Biochemist: What is the target, and where does the antibody sit?

Structural biologist: It is an RRM domain-containing protein from Cryptosporidium, possibly just one domain of it. The Fv covers a patch of strands and the neighbouring helix and loops. All structures and outcomes here are computed predictions, not measurements.

Biochemist: The target sequence is: MSNNSRILYVRQLPYDISSTDLYDIFGRHGTIRQIRRGVGEDTKGTAFVVYDEIEDAKSALKQLSGFQVSGRYLTVLFFNNKSHY

The starting Fv is: VH: DVQLKQSGPGLVQPSQSLSITCTVSGFSLTDSIVHWVRQSPGKGLEWLGVIFLNGRVYYNAAFISRLTISKDNSKSQVFFKMNSLQANDTGIYYCGRDALSGEIDYWGQGTSVTVSS VL: DIQMTQTTSSLSASLGDRVTISCRASQDIYKELNWYQQKPDGTVKLLIYYASRLQSGVPSRFSGSGSGTDYSLTISNLEQEDIATYFCQQHYSIPHTFGGGTKLEIK

This is the structural model for those sequences.
Amino acid sequence: MSNNSRILYVRQLPYDISSTDLYDIFGRHGTIRQIRRGVGEDTKGTAFVVYDEIEDAKSALKQLSGFQVSGRYLTVLFFNNKSHY
Amino acid sequence: DVQLKQSGPGLVQPSQSLSITCTVSGFSLTDSIVHWVRQSPGKGLEWLGVIFLNGRVYYNAAFISRLTISKDNSKSQVFFKMNSLQANDTGIYYCGRDALSGEIDYWGQGTSVTVSS
Amino acid sequence: DIQMTQTTSSLSASLGDRVTISCRASQDIYKELNWYQQKPDGTVKLLIYYASRLQSGVPSRFSGSGSGTDYSLTISNLEQEDIATYFCQQHYSIPHTFGGGTKLEIK
Repeated sequence: MSNNSRILYVRQLPYDISSTDLYDIFGRHGTIRQIRRGVGEDTKGTAFVVYDEIEDAKSALKQLSGFQVSGRYLTVLFFNNKSHY
Repeated sequence: DVQLKQSGPGLVQPSQSLSITCTVSGFSLTDSIVHWVRQSPGKGLEWLGVIFLNGRVYYNAAFISRLTISKDNSKSQVFFKMNSLQANDTGIYYCGRDALSGEIDYWGQGTSVTVSS
Repeated sequence: DIQMTQTTSSLSASLGDRVTISCRASQDIYKELNWYQQKPDGTVKLLIYYASRLQSGVPSRFSGSGSGTDYSLTISNLEQEDIATYFCQQHYSIPHTFGGGTKLEIK
């Protein structure tokens, strides 16, 4: 069973995706506290999406895993509180 | 240990269907992504499709009209069905686990499929 | 679709040699390239992902490099067990596509 978290780790985003697009895609599932995009070579195409509520993060993971954006599909995972923060 | 075990080899008559079951162990299908790839003498390695943890499937457009990928999470099984096989569908069919970044880190042993003419 | 090209289909080398296998993409794939080893019995293993990252359990004599459209796999100090066919694969966009493979033989 996946861990419950209000933070999602998203991979395989189009490298030129806008913050507006990210809020549009992820905001449909609940109130977003923040989105942090990867800006370096090793983190390009990734983002952390932080929801106010765990249940909204769970809904987003289920609905958006494999969601296709610009010919790429998203990998959406719960972020466990490991060394990243 | 992570394993993907595929159902045995098949001899298939032209126009018939191919069914392969990929049974996984050492990981859960509720948290994973599985790809299907084949190898044929004429076209080498071809990506056939992918099934996501939530059951969403994408197919290679060349196969979408005759290919179905599905799964049963509780049985740890991924199902591959391809209809209307022809001689050029002869080859080795693989399932493989996505490492969650697009690479296939563990491969099934392969299922040898011969379409007799 | 992104075309992946391995212009060398077969390569012959001696034990202990250093071998480089090339792979070219038809467009920038932003290092989203893997290298796989297929043994003669059909067993397939991941060697390198994200162009240069060594998969766990793979000997350090394997290395990958490249960016943009041009990528390579290098095998140092060639061993008998390295007899295999090597495939590159892009996973930048679907459909994921493979190079034609390079068969390595030891003379």

Numbering is sequential along each chain. Antibody residues carry VH or VL; the rest are the target's. What does VH I33N and D98E with VL S93G do?

Structural biologist: The modelled interface improves. In CDR-H1, VH Asn33 hydrogen-bonds to Thr75, which isoleucine only grazed. In CDR-H3, VH Glu98 forms a salt bridge with Arg11, probably because it reaches further than aspartate. VL Gly93, in CDR-L3, gives up a faint touch on Gly71. The credit cannot be divided, and all three replacements carry forward.

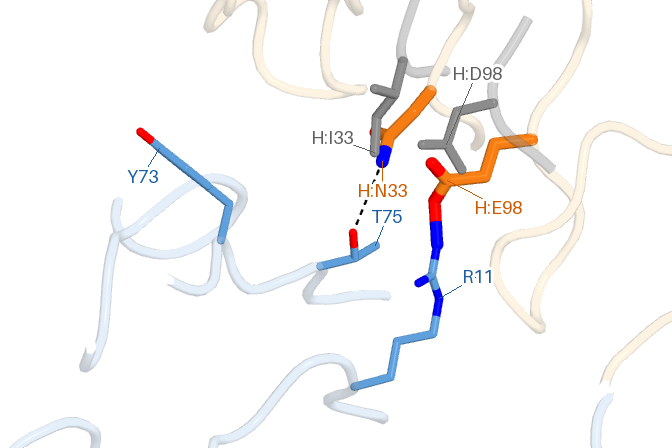
VH D98E and I33N near Arg11, Tyr73 and Thr75, with old side chains gray, new ones orange and target residues blue. Each close-up shows one of several predicted models, with close polar atoms joined by dashes; the discussion ignores those that don't recur across predictions.

Biochemist: And VH L53F with G102A?

Structural biologist: This mutant comes out far behind the best design so far, with no reliable predicted placement. VH Leu53, in CDR-H2, rests against Leu61 and Leu77, where a ring may be too bulky. But alanine could also disturb CDR-H3, where VH Gly102 brushes Arg11.

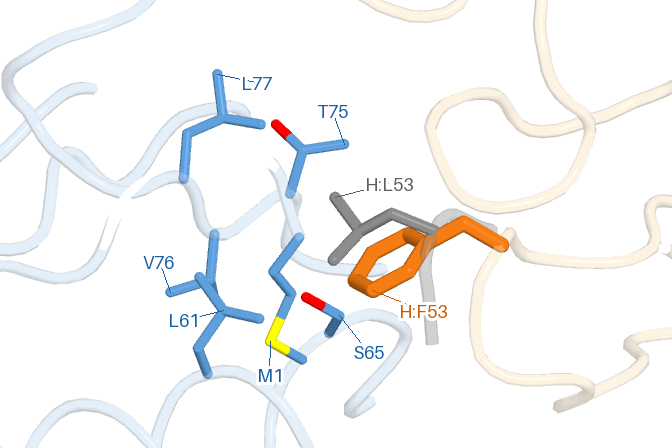
VH L53F near Leu61, Ser65, Thr75 and Leu77.

Biochemist: What about VH R56M with VL H91L?

Structural biologist: The modelled interface deteriorates. VH Arg56, in CDR-H2, hydrogen-bonds to the Ser65 backbone and lies against Gly66; methionine, lacking a side-chain donor, merely skims them. In CDR-L3, the backbone bond from VL position 91 to Gln12 goes, as does the bond from VH Asn33 to Thr75.

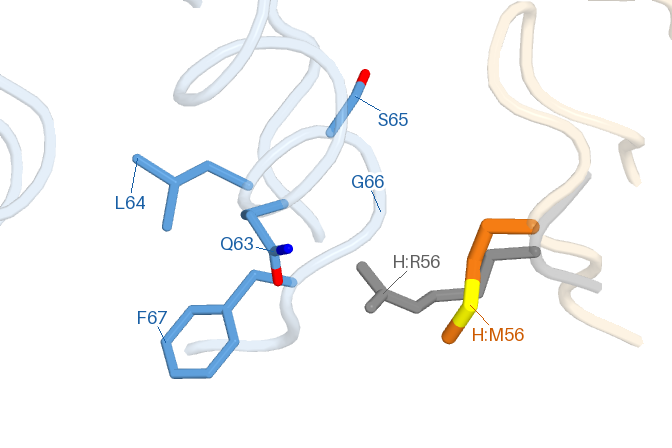
VH R56M beside target residues Gln63 to Phe67.

Biochemist: And VH R56T alone?

Structural biologist: It comes out behind in the prediction. Threonine loses both the Ser65 bond and the packing on Gly66. That suggests this position benefits from arginine's combination of length and hydrogen-bond donors.

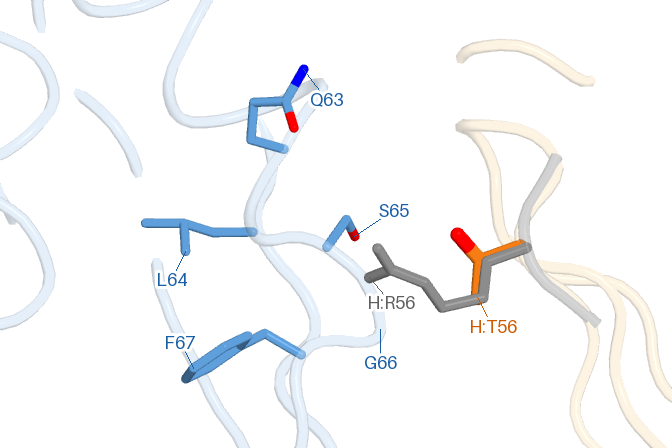
VH R56T beside Ser65, Gly66 and their neighbours.

Biochemist: How does VH L53I with E98D fare?

Structural biologist: The modelled interface deteriorates sharply. VH Ile53 keeps Leu61 but loses Leu77, and the shorter VH Asp98 drops the Arg11 salt bridge. VH Asn33 also lets go of Thr75, and VH Leu100 of Tyr9 and Arg11. Both replacements preserve chemical character, so shape and reach probably matter.

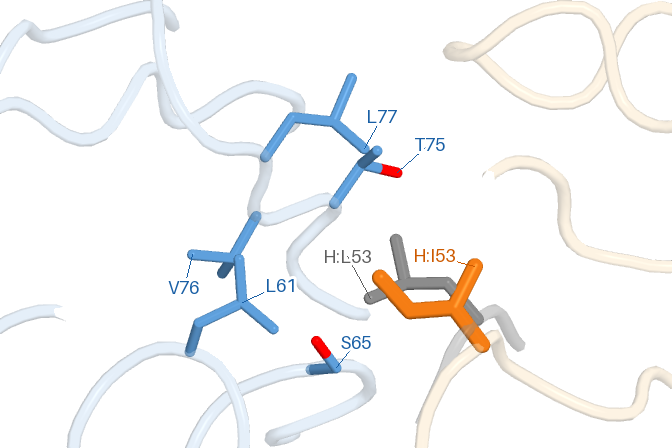
VH L53I near Leu61, Ser65 and Leu77.

Biochemist: What happens with VH Y58W and VL E32Q?

Structural biologist: The prediction puts it far behind. In CDR-H2, VH Trp58 retains tyrosine's bond to the Gly66 backbone and its packing on Gly66 and Tyr73, adding Gln68. In CDR-L1, neutral VL Gln32 loses glutamate's salt bridge to Arg72 and hydrogen bond to Tyr15. The missing charge is the likelier cause, though it isn't isolated.

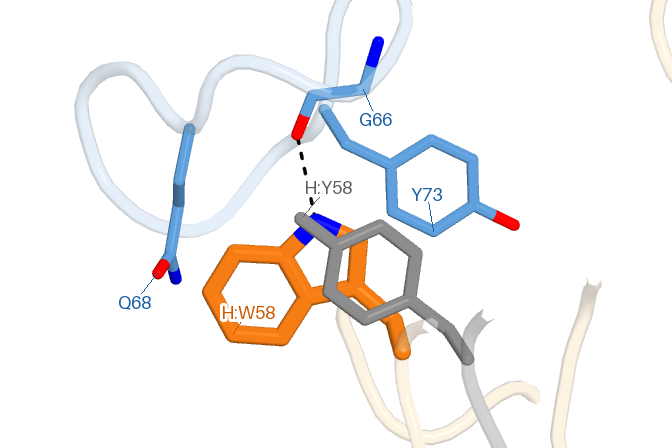
VH Y58W with Gly66, Gln68 and Tyr73.

Biochemist: And VH D31Q, R56S and Y58I together?

Structural biologist: They come out behind in the prediction. VH Ser56 still bonds to the Ser65 backbone but no longer covers Gly66. VH Ile58 packs on Gly66, Gln68 and Tyr73 but cannot donate tyrosine's hydrogen bond. VH position 31, in CDR-H1, stays marginal with either side chain.

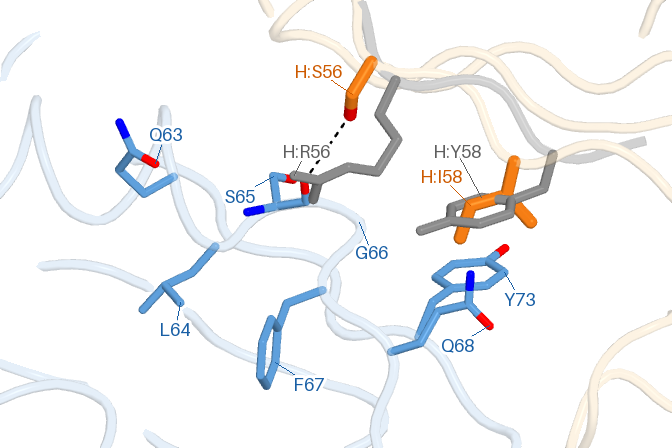
VH R56S and Y58I near Ser65, Gly66, Gln68 and Tyr73.

Biochemist: What of VH L53E and Y58L with VL Y30F?

Structural biologist: Here the modelled interface deteriorates. VH Glu53 gains a bond to Ser65 but loses Leu77 and puts a charge beside hydrophobic Leu61. VH Leu58 packs on Gln68 and Tyr73 but abandons Gly66. In CDR-L1, VL Phe30 leans on Tyr15 as tyrosine did, so the VH replacements look more suspect.

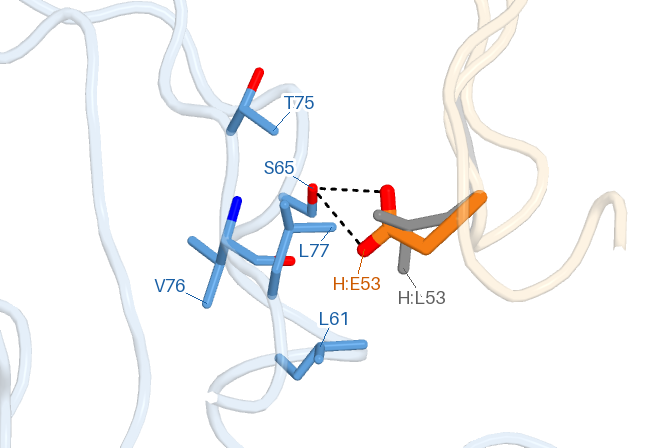
VH L53E near Leu61, Ser65 and Leu77.

Biochemist: How about VH L100Q, S101D and G102Q in CDR-H3?

Structural biologist: That mutant falls far behind, and the prediction finds no dependable binding arrangement. VH Leu100 nestles against Tyr9, Leu77 and His84 while its backbone bonds to Arg11; the other two positions only graze Arg11. Polar glutamine may suit that largely nonpolar patch poorly, or the loop may change shape.

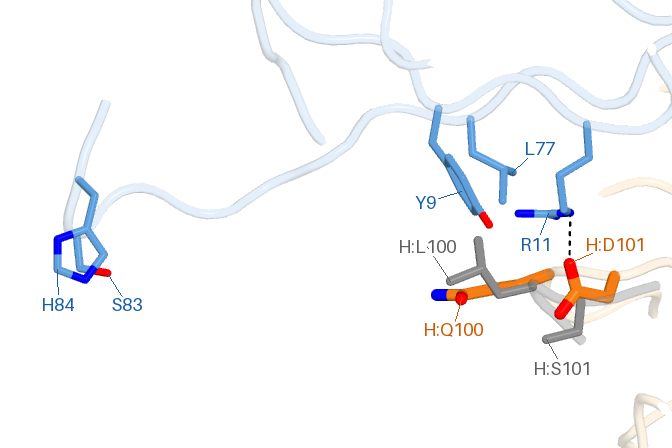
VH L100Q and S101D near Tyr9, Arg11, Leu77 and His84.

Biochemist: And VH Y58H alone?

Structural biologist: It comes out ahead in the prediction and is kept. Histidine preserves the Gly66 backbone bond and the packing on Tyr73, though not the packing on Gly66. VH Phe52 gains contact with Tyr73, but that also happens in losing mutants, so the contacts don't fully explain the gain. A compact ring with a donor may simply fit better.

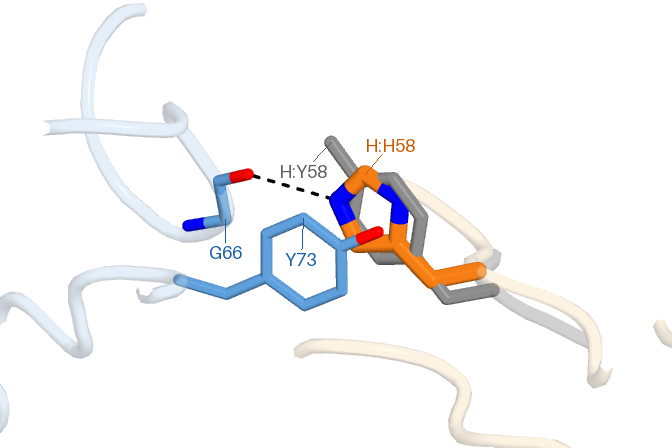
VH Y58H with Gly66 and Tyr73.

Biochemist: What does VH E98R do?

Structural biologist: The modelled interface deteriorates drastically, leaving no trustworthy placement. The salt-bridge partner of Arg11 becomes another positive charge, and repulsion is the natural inference.

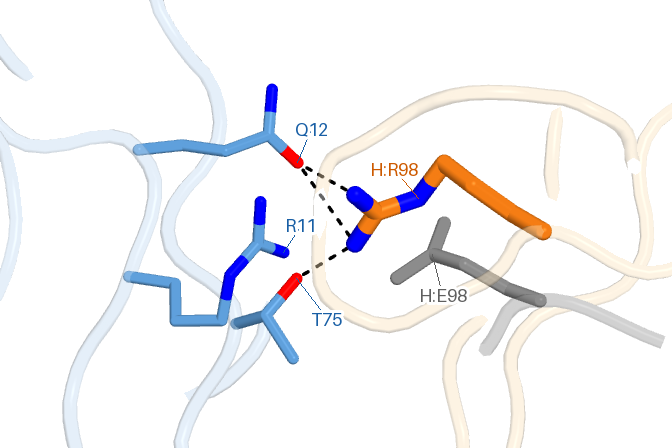
VH E98R near Arg11, Gln12 and Thr75.

Biochemist: And VL E32D, R53F and Y92Q?

Structural biologist: Together they land far behind in the prediction. VL Asp32 keeps its charge but loses the Arg72 salt bridge and Tyr15 bond, presumably being too short. VL Phe53, in CDR-L2, forfeits arginine's salt bridge to Asp42. In CDR-L3, VL Gln92 keeps the backbone bond to Arg72 but trades aromatic packing on Tyr15 and Arg72 for a hydrogen bond to Tyr15.

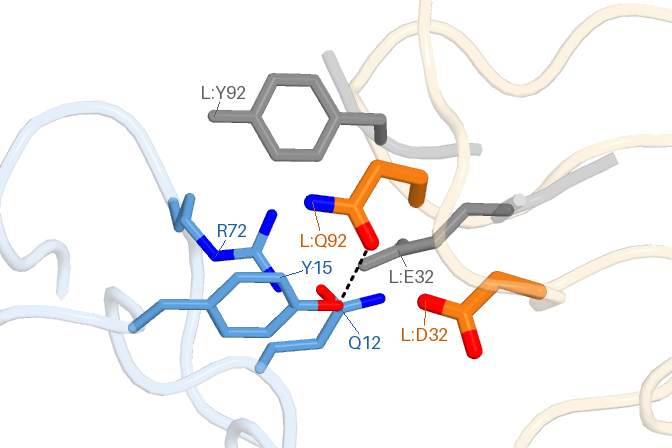
VL Y92Q and E32D with Gln12, Tyr15 and Arg72.

Biochemist: What about VL Y30Q with I94G?

Structural biologist: The modelled interface improves, and both carry forward. VL Gln30 still lies against Tyr15, and its amide adds a hydrogen bond to Lys44. In CDR-L3, VL Gly94 exchanges isoleucine's packing on Tyr73 for a backbone-to-backbone bond with Gly71, perhaps because glycine lets the loop approach. Either or both could be responsible.

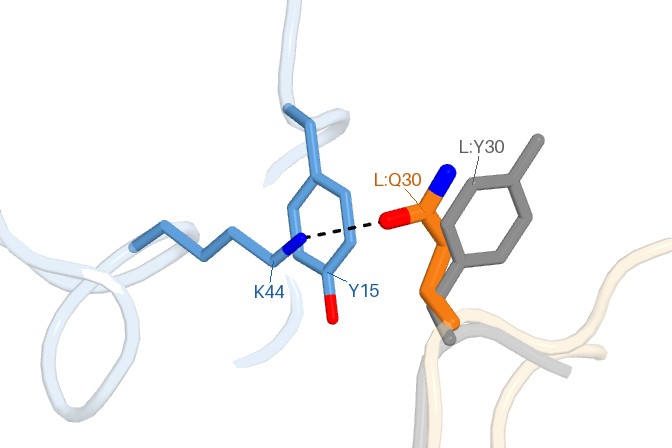
VL Y30Q with Tyr15 and Lys44.

Biochemist: How does VH R56N, L100Y and S101D compare?

Structural biologist: It comes out far behind in the prediction. VH Asn56 keeps the Ser65 bond but loses Gln63 and Gly66. VH Tyr100 leaves Tyr9, Leu77 and His84 and packs on Arg11. VH Asp101 forms a salt bridge with Arg11, but VH Glu98 loses its own, so the new pairing seems only to displace the old.

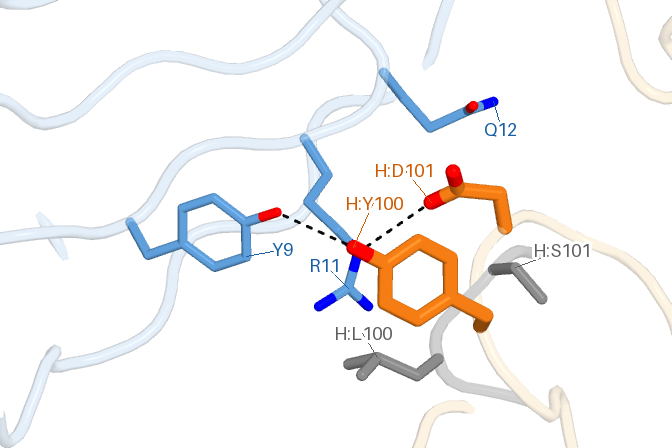
VH L100Y and S101D near Tyr9, Arg11 and Gln12, with the old binder laid onto the new pose.

Biochemist: And VH F52L with R56W?

Structural biologist: The modelled interface deteriorates badly, with no convincing fit. VH Phe52, in CDR-H2, spans Ser65, Gly66, Tyr73 and Thr75, a surface leucine may be too small to cover. Tryptophan is also unlikely to reproduce the bonds from VH Arg56 to the Gln63 and Ser65 backbone.

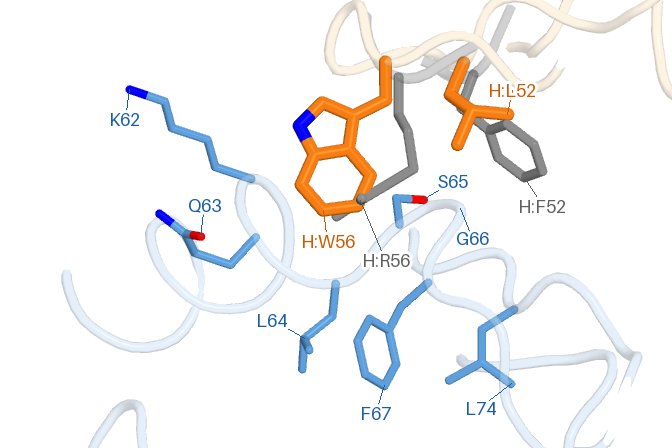
VH F52L and R56W near Gln63, Ser65 and Gly66, with the mutant laid onto the earlier design's pose.

Biochemist: What about VH N33L and S101Y with VL G94N?

Structural biologist: The prediction leaves it far behind and cannot place it with confidence. VH Leu33 has no polar group for Thr75, VH Tyr101 adds bulk where serine just brushed Arg11, and VL Asn94 may hinder the backbone's approach to Gly71. Their effects cannot be separated.

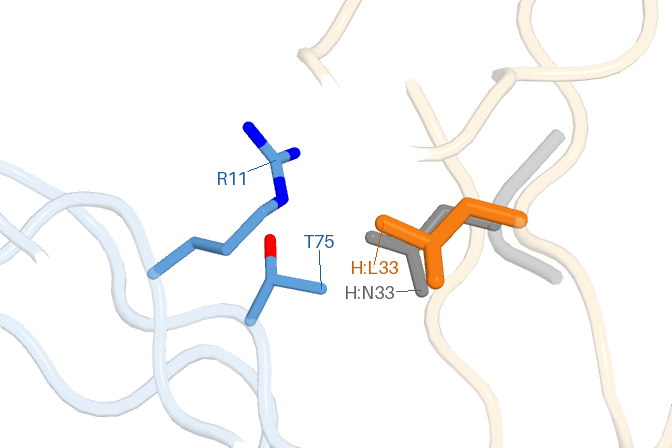
VH N33L near Arg11 and Thr75.

Biochemist: Which design is best overall?

Structural biologist: The one carrying VH I33N, Y58H and D98E with VL Y30Q, S93G and I94G. It comes out far ahead of the start, with a confidently predicted interface. Its sequence is: VH: DVQLKQSGPGLVQPSQSLSITCTVSGFSLTDSNVHWVRQSPGKGLEWLGVIFLNGRVHYNAAFISRLTISKDNSKSQVFFKMNSLQANDTGIYYCGREALSGEIDYWGQGTSVTVSS VL: DIQMTQTTSSLSASLGDRVTISCRASQDIQKELNWYQQKPDGTVKLLIYYASRLQSGVPSRFSGSGSGTDYSLTISNLEQEDIATYFCQQHYGGPHTFGGGTKLEIK

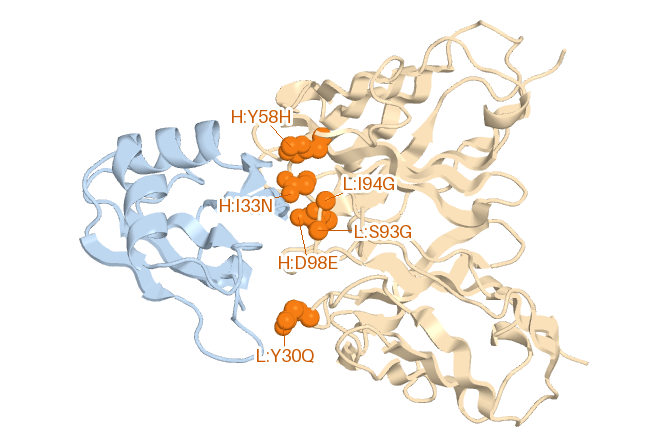
The final complex, with the target pale blue, the binder pale orange and side chains that differ from the start as orange spheres.

Biochemist: So what does this target want from a binder?

Structural biologist: The predictions favor long, complementary charges: glutamate at VH 98 for Arg11, glutamate at VL 32 for Arg72, and arginine at VL 53 for Asp42. They favor leucines at VH 53 and 100 against the patch around Leu77, and aromatics at VH 52 and VL 92. The exposed backbone from Leu61 to Gly66 takes donors: VH Asn54, Arg56 and His58. Amides at VH 33 and VL 30 suit Thr75 and Lys44, and glycine at VL 94 suits Gly71.

The single replacements argue most directly against a positive charge at VH 98 and a short side chain at VH 56. Less certainly, since those replacements come in groups, the predictions disfavor shortening or neutralizing the glutamates, reshaping the leucines or making them polar, and crowding the tip of CDR-H3.